Binder design against a DUF4280 protein

The target is a DUF4280 domain-containing protein from Bacillales.

Target sequence: MQAGPIIVNDGAGGEQKSYVVAGAILSCSFGTQLNRLKIPMCHGVHLKDKAQLSIADYVPGVHIMPFGNCFSRLNPAVQNGQFDTEGLQKAPCVPQILSAWVGGKSDVLVEGEPALLSSCTNSCVFSGSIRIEDDGQELGGTSLGSSGSSNQSMMEY

Starting minibinder: MEYILKPGEVKEVEFEQRSIFRVEYVGDDEELDLDDYDKYEMWPEKGKIKIKNLDSSNIRVTKIR

Computed backbone of the complex, before any changes:
């Protein structure tokens, strides 16, 4: 493996933690689509020219984009939603996230808030678990550059 | 590794840490993004990723990382 994302070494569990930047990919356990973690105005801190994020970057519709449709039975919109071809009742996701990400790096601050780590989690009031599936640090050299992306001669994992 | 999904088709694929997928229409190579949730669905569930083609055209899903 070539040099990958900037990581925080915390042990032999096999799970690595890394700093999270704008463009990260998120999931919700009751959402039908992955989406991105965005920031409209960066904090002024960058990792490899990508805006570094903090646990304060959790505002729905601003930072945390909707996860397609929701299928949580606790969501009133879902209870009145349409059924898909597999019988799953769904309604558009409108994330309801009330608090900062859990598990940030308390000794590394980004505009006074702990740095966001790939191991951080959050939740929606409709009981969806929100996780970071990709930290965003290596996404700039992927499929979007495929037409002209000549060569990153090594791919990172 | 790539998967072709016909309209309405569902596939479950092993989802490894930091896996990245590209989704595009077959034929014209137009790429779909994550905001196209009315065209396809993609979410992880218990070590797999569930992909469903909601559109009327075939899509190609390619694991690129």
């Amino acid at each position: 493996m070539q040099a990958g994302p900037i990581i925080v070494n915390d042990g032999a569990g096999g799970e690595q933690k890394s700093y999270v930047v704008a463009g990260a990919i998120l999931s919700c356990s009751f959402g039908t689509q992955l989406n991105r973690l965005k920031i409209p105005m960066c904090h002024g801190v960058h990792l490899k020219d990508k805006a570094q994020l903090s646990i304060a970057d959790y505002v729905p519709g601003v930072h945390i984009m909707p996860f397609g449709n929701c299928f949580s039975r606790l969501n009133p919109a879902v209870q009145n939603g349409q059924f898909d071809t597999e019988g799953l009742q769904k309604a558009p996701c409108v994330p309801q996230i009330l608090s900062a990400w859990v598990g940030g790096k308390s000794d590394v601050l980004v505009e006074g808030e702990p740095a966001l780590l790939s191991s951080c989690t959050n939740s929606c009031v409709f009981s969806g678990s929100i996780r970071i599936e990709d930290d965003g640090q290596e996404l700039g050299g992927t499929s979007l550059g495929s037409s002209g992306s000549s060569n990153q001669s090594m791919m990172e994992y | 590794m790539e998967y072709i999904l016909k309209p309405g088709e569902v596939k479950e694929v092993e989802f490894e840490q930091r896996s990245i997928f590209r989704v595009e229409y077959v034929g014209d190579d137009e790429e779909l993004d994550l905001d196209d949730y009315d065209k396809y669905e993609m979410w992880p569930e218990k070590g797999k990723i569930k992909i469903k083609n909601l559109d009327s055209s075939n899509i190609r899903v390619t694991k690129i990382r």

All structures and binding effects here are computational predictions; none was measured in a laboratory.

Step 1. True or false: with E31A+L34T, the binder no longer binds the target as well as the starting design.

Prediction: True, it binds less well. The binder's loop residue 34 still meets the target's Leu34 and Asn35, and threonine adds a hydrogen bond to Asn35. But Ala31 contributes little, and the binder shifts, losing its Met42 hydrogen bond to target Gln33. Both changes are dropped.

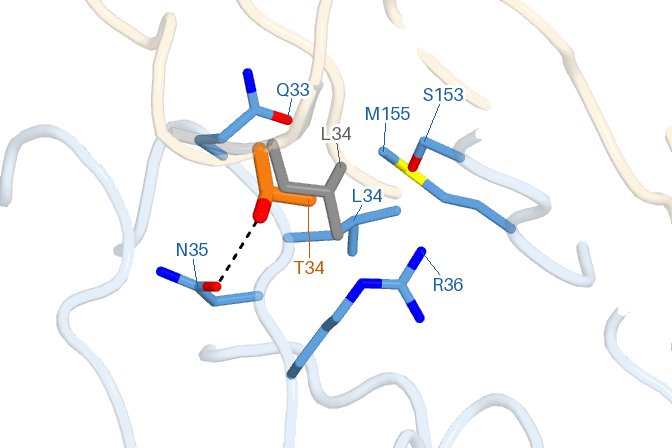
L34T near target Leu34 and Asn35, with the old side chain gray, the new one orange and target residues blue. In every panel, a dashed line is a polar contact in that particular model; the discussion ignores those that don't recur across predictions.

Step 2. Does R18H+Y40L+K50Y favour binding or disfavour it?

Prediction: Strongly disfavours it, and no reliable bound arrangement emerges. On the binder's strands, Tyr40 had rested against target Gln33, and Lys50 had formed a salt bridge with target Glu86, which uncharged tyrosine cannot do. Arg18 had only light contacts. The start remains the best design so far.

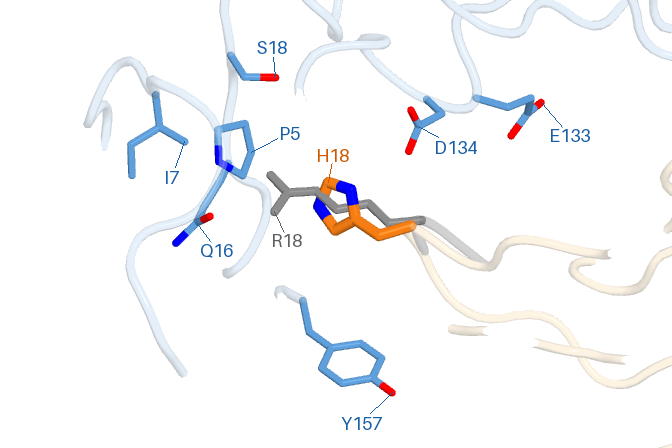
R18H, overlaid on the earlier pose, near target Glu133 and Asp134.

Step 3. Estimate whether E31D+Y37K+K50M improves, impairs, or maintains binding.

Prediction: Likely impairs it greatly, leaving the binder's placement uncertain. Its Glu31 had no stable partner, while its loop residue Tyr37 lay against target Gln33 and Gly68. Losing the Lys50 charge beside target Glu86 is again a plausible cause. Nothing is kept.

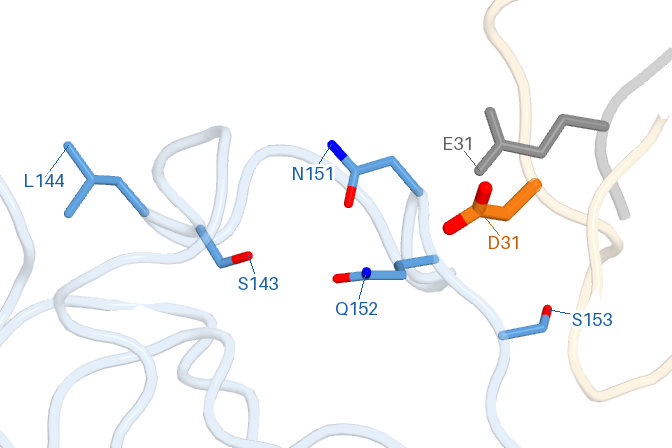
E31D near target Gln152 and Ser153.

Step 4. Does Y37D+E41D improve complementarity at the interface with the target?

Prediction: No, binding worsens sharply, and the binder sits differently. Its Asp37 only grazes target Gln33. Its strand residue Asp41 keeps the salt bridge to target Lys90, stays near the like-charged Asp84, and adds hydrogen bonds to Thr32 and Asn69. Those gains do not rescue the pair, which is discarded.

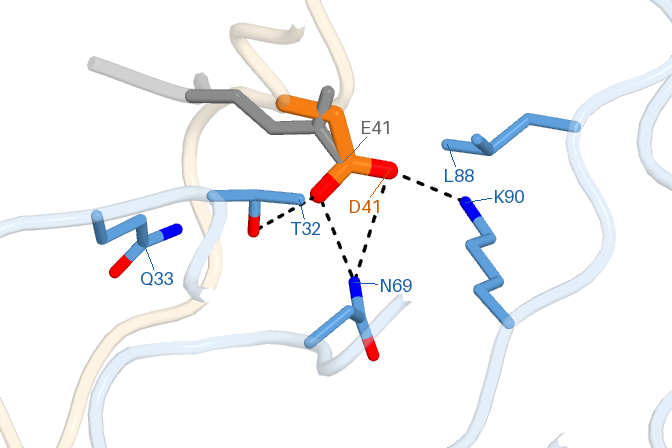
E41D near target Thr32, Asn69 and Lys90.

Step 5. So if I introduce Y40H+K52E, does binding go down?

Prediction: Yes, it drops steeply, with no dependable model of the complex. The binder's strand residue Lys52 had paired with target Asp84 and Glu86 and hydrogen-bonded to Thr85. Glutamate would probably be repelled there, though replacing Tyr40 may also hurt. The start stays.

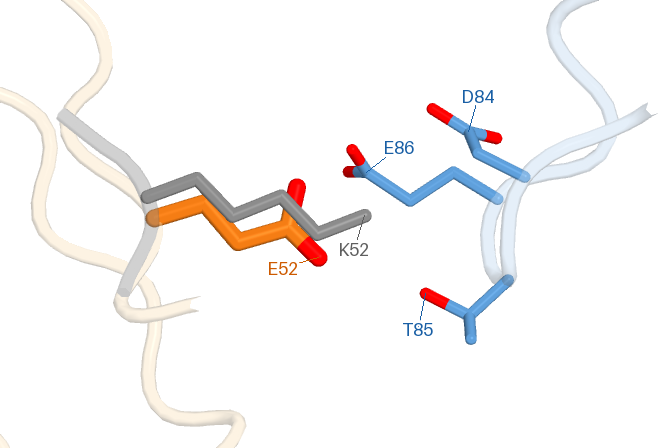
K52E, overlaid on the earlier pose, beside target Asp84, Thr85 and Glu86.

Step 6. Does the Y40F+M42F+W43K variant weaken or strengthen the association of the binder with the target?

Prediction: Weakens it greatly, and the binder finds no convincing position. All three changes fall on one binder strand, where Met42 made backbone hydrogen bonds with target Thr32 and Leu34, and Trp43 covered Gly31, Thr32 and Phe71. Lysine may be a poor substitute for that broad ring. None is retained.

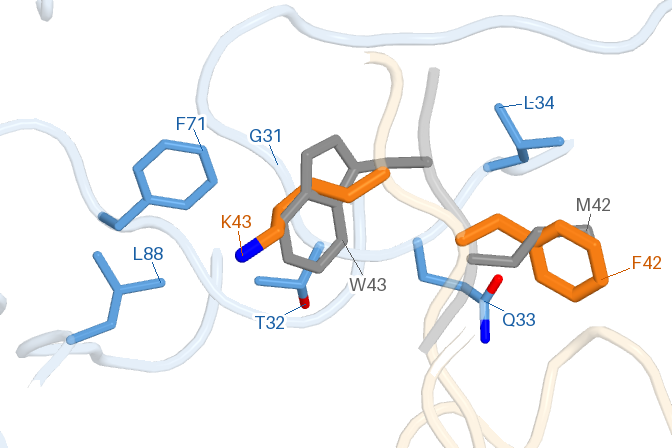
W43K and M42F, overlaid on the earlier pose, near target Thr32, Leu34 and Phe71.

Step 7. True or false: with R18V+R22K+R65K, the binder no longer binds as well as the best design so far.

Prediction: True, it binds less well. At the binder's C-terminus, Arg65 had bridged target Asp134 and Glu138, whereas lysine pairs only with Asp134. The binder shifts, its Val18 meeting target Glu133 as its Phe15 leaves that residue, and Lys22 adds little. The set is dropped.

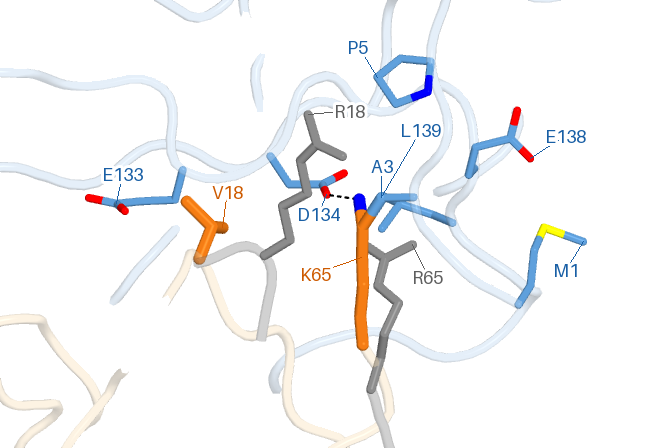
R18V and R65K near target Glu133, Asp134 and Glu138.

Step 8. Does I20V+Y37A favour binding or disfavour it?

Prediction: Neither, it seems. The binder's strand residue Ile20 had nestled against target Leu139, which the shorter valine hardly reaches. Ala37 keeps target Gln33 but loses Gly68. Both larger side chains appear dispensable here, but with no gain they stay.

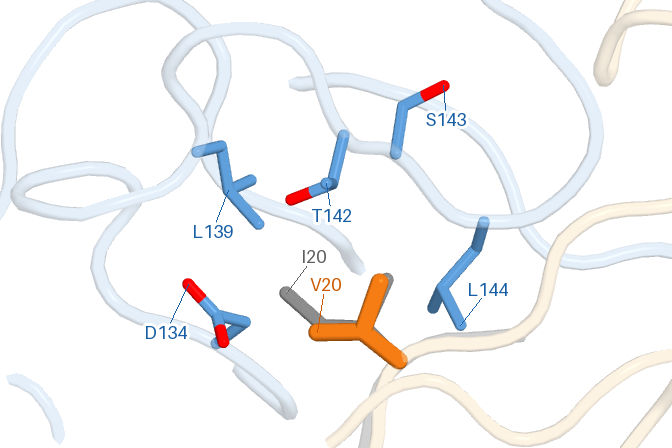
I20V near target Asp134 and Leu139.

Step 9. Estimate whether F15L+L34V improves, impairs, or maintains binding.

Prediction: Likely impairs it. The binder's loop residue 15 moves from target Glu133 to Val8 and Asp10, and its Val34 picks up target Ile6 and Arg36. In shifting, however, the binder loses its Lys50 salt bridge and the packing of Ile20 and Tyr40, which may outweigh the gains. Neither change is kept.

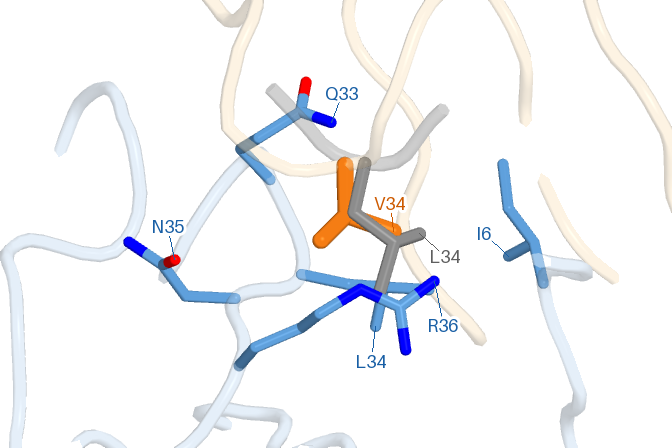
L34V near target Ile6, Leu34, Asn35 and Arg36.

Step 10. Does E31K+L34F+W43Y improve complementarity at the interface with the target?

Prediction: Yes, binding improves. Where leucine met only target Leu34 and Asn35, the binder's Phe34 also reaches Ile25, Gln33 and Arg36. Its Tyr43 preserves the tryptophan's contacts, and its Lys31 brushes target Ser153. The broad, nonpolar phenyl ring plausibly helps, though its effect is not isolated. All three changes carry forward.

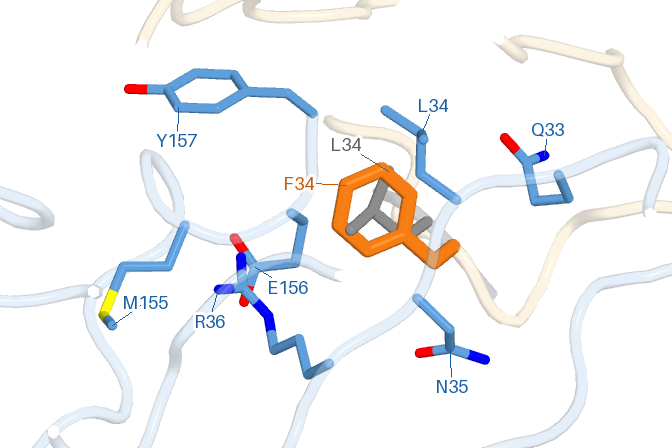
L34F near target Gln33, Leu34, Asn35 and Arg36.

Step 11. So if I introduce R18K+K31R, does binding go down?

Prediction: Yes, it falls a long way. In the best design so far, the binder's loop residue Arg18 makes a backbone hydrogen bond with target Glu133 and a salt bridge with Asp135. Lysine loses both as the binder shifts, suggesting that charge alone is not enough. Arg31 gains a hydrogen bond to target Ser153, but the pair is discarded.

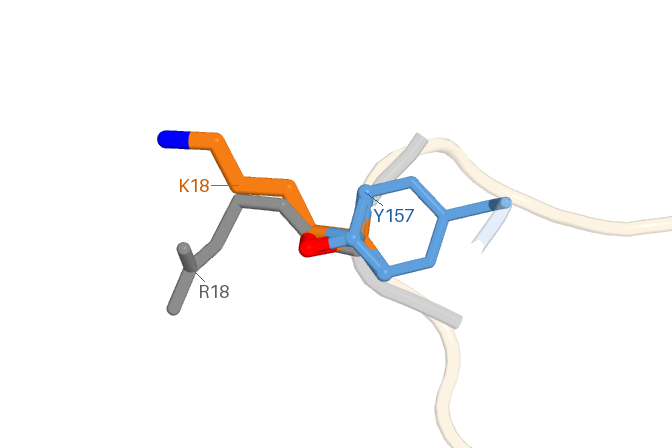
R18K near target Tyr157, with the old binder overlaid on the new pose.

Step 12. Does the R22N+K52G+R65Y variant weaken or strengthen the association?

Prediction: Weakens it greatly. The binder's Gly52 gives up the lysine's bonds to target Asp84, Thr85 and Glu86, and its Tyr65 gives up the salt bridges to Asp134 and Glu138. Position 22 remains peripheral. Losing charge pairs at two acidic patches probably explains the result, and nothing is kept.

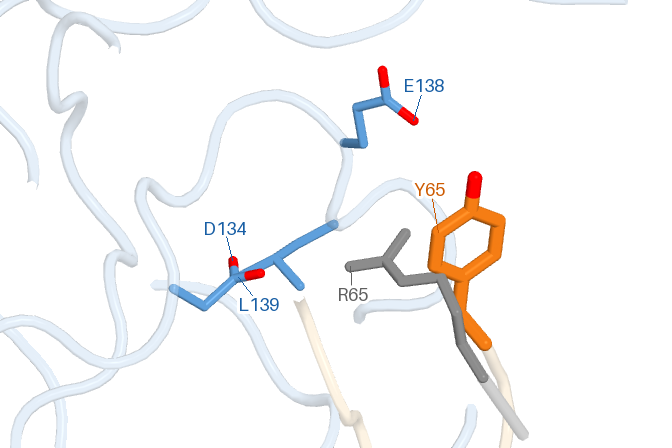
R65Y near target Asp134, Glu138 and Leu139.

Step 13. True or false: with F15Y+Q17K, the binder no longer binds as well as the best design so far.

Prediction: False; it binds better now. The binder's Tyr15 lies against target Glu133 as phenylalanine did, but adds a hydrogen bond, presumably through its hydroxyl. In the same loop, Lys17 keeps glutamine's hydrogen bond to the backbone of target Ile132, though it no longer leans on Glu133. Either change may help, and both carry forward.

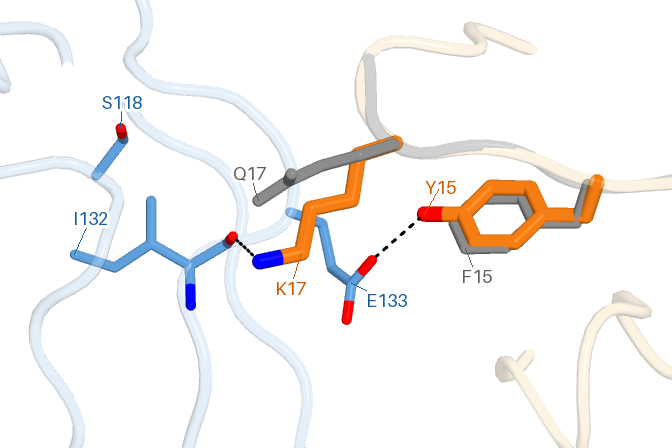
Q17K and F15Y near target Ser118, Ile132 and Glu133.

Step 14. Does F34K+Y40N+I64M favour binding or disfavour it?

Prediction: Strongly disfavours it, and no trustworthy complex results. The binder gives up two rings, Phe34 against target Ile25 and Gln33 to Arg36, and Tyr40 against Gln33. Lysine might also be repelled by Arg36. Binder Ile64 had only skimmed target Tyr157. All three are dropped.

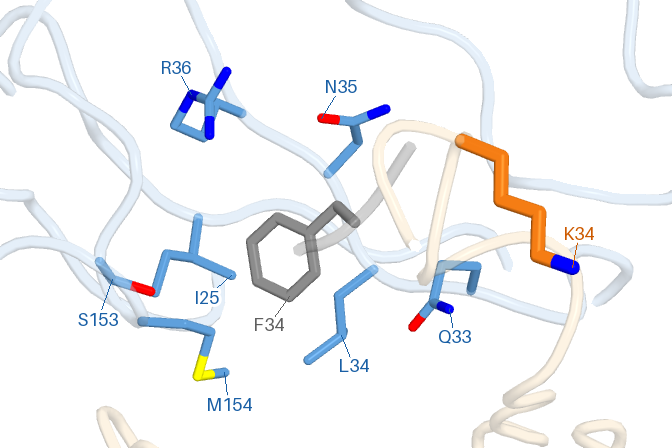
F34K, overlaid on the earlier pose, near target Ile25, Leu34 and Arg36.

Step 15. Estimate whether D33A+R65Y improves, impairs, or maintains binding.

Prediction: Likely impairs it severely. The binder's Tyr65 trades the salt bridge with target Asp134 for a hydrogen bond to the Glu138 backbone, probably a poor exchange. Its loop residue 33 loses a faint contact with target Met155, and its Phe34 slips off target Ile25. The pair is not kept.

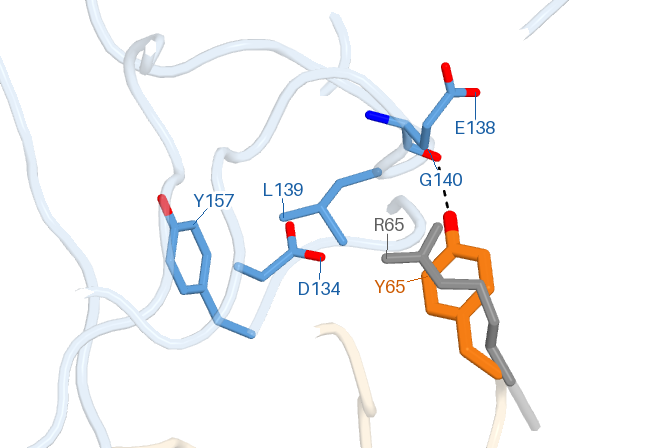
R65Y near target Asp134, Glu138 and Gly140.

Step 16. Does Y15H+P44M improve complementarity at the interface with the target?

Prediction: No, binding worsens. The binder's His15 loses the hydrogen bond to target Glu133 and scarcely reaches it. Its strand residue Met44 meets Glu133 instead of Ser27 and Leu34, where proline sat. Either loss could matter, and both changes are dropped.

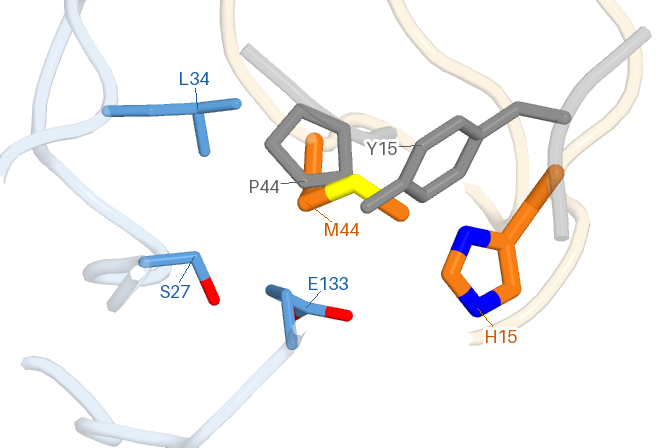
P44M and Y15H near target Ser27, Leu34 and Glu133.

The best design overall combines F15Y+Q17K+E31K+L34F+W43Y. It is predicted to bind far better than the start, with a confidently modelled interface.

Final sequence: MEYILKPGEVKEVEYEKRSIFRVEYVGDDEKLDFDDYDKYEMYPEKGKIKIKNLDSSNIRVTKIR

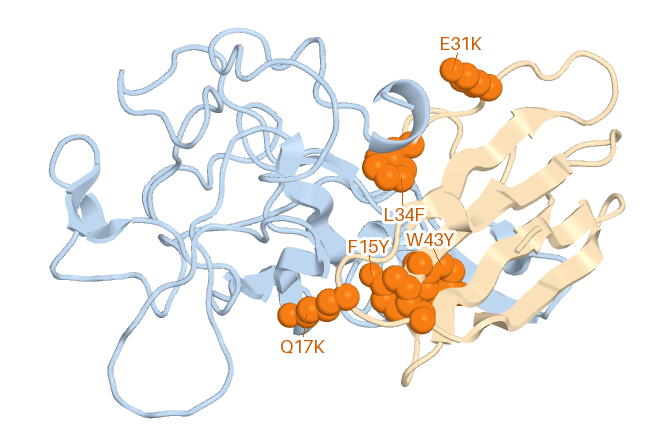
The final complex, with the target pale blue, the binder pale orange and side chains that differ from the start as orange spheres.

The predictions favour a binder whose strand pairs, through the Met42 backbone, with target Thr32 and Leu34. Around it they favour rings at binder positions 34, 40 and 43: phenylalanine spanning target Ile25 and Gln33 to Arg36, tyrosine against Gln33, and tyrosine or tryptophan against Phe71. Binder Glu41 pairs with target Lys90, while positions 20 and 37 tolerate smaller nonpolar residues.

The target's acidic patches appear to want positive or hydrogen-bonding partners: binder Lys50 and Lys52 for Asp84 and Glu86, Arg18 for Asp135, Arg65 for Asp134, and Tyr15 for Glu133, with Lys17 reaching the neighbouring Ile132 backbone.

The predictions argue against removing or reversing those charges, swapping either arginine for lysine, replacing Tyr40, or putting a small or charged residue at binder position 34. Since every step combines changes, each single-position preference remains an inference.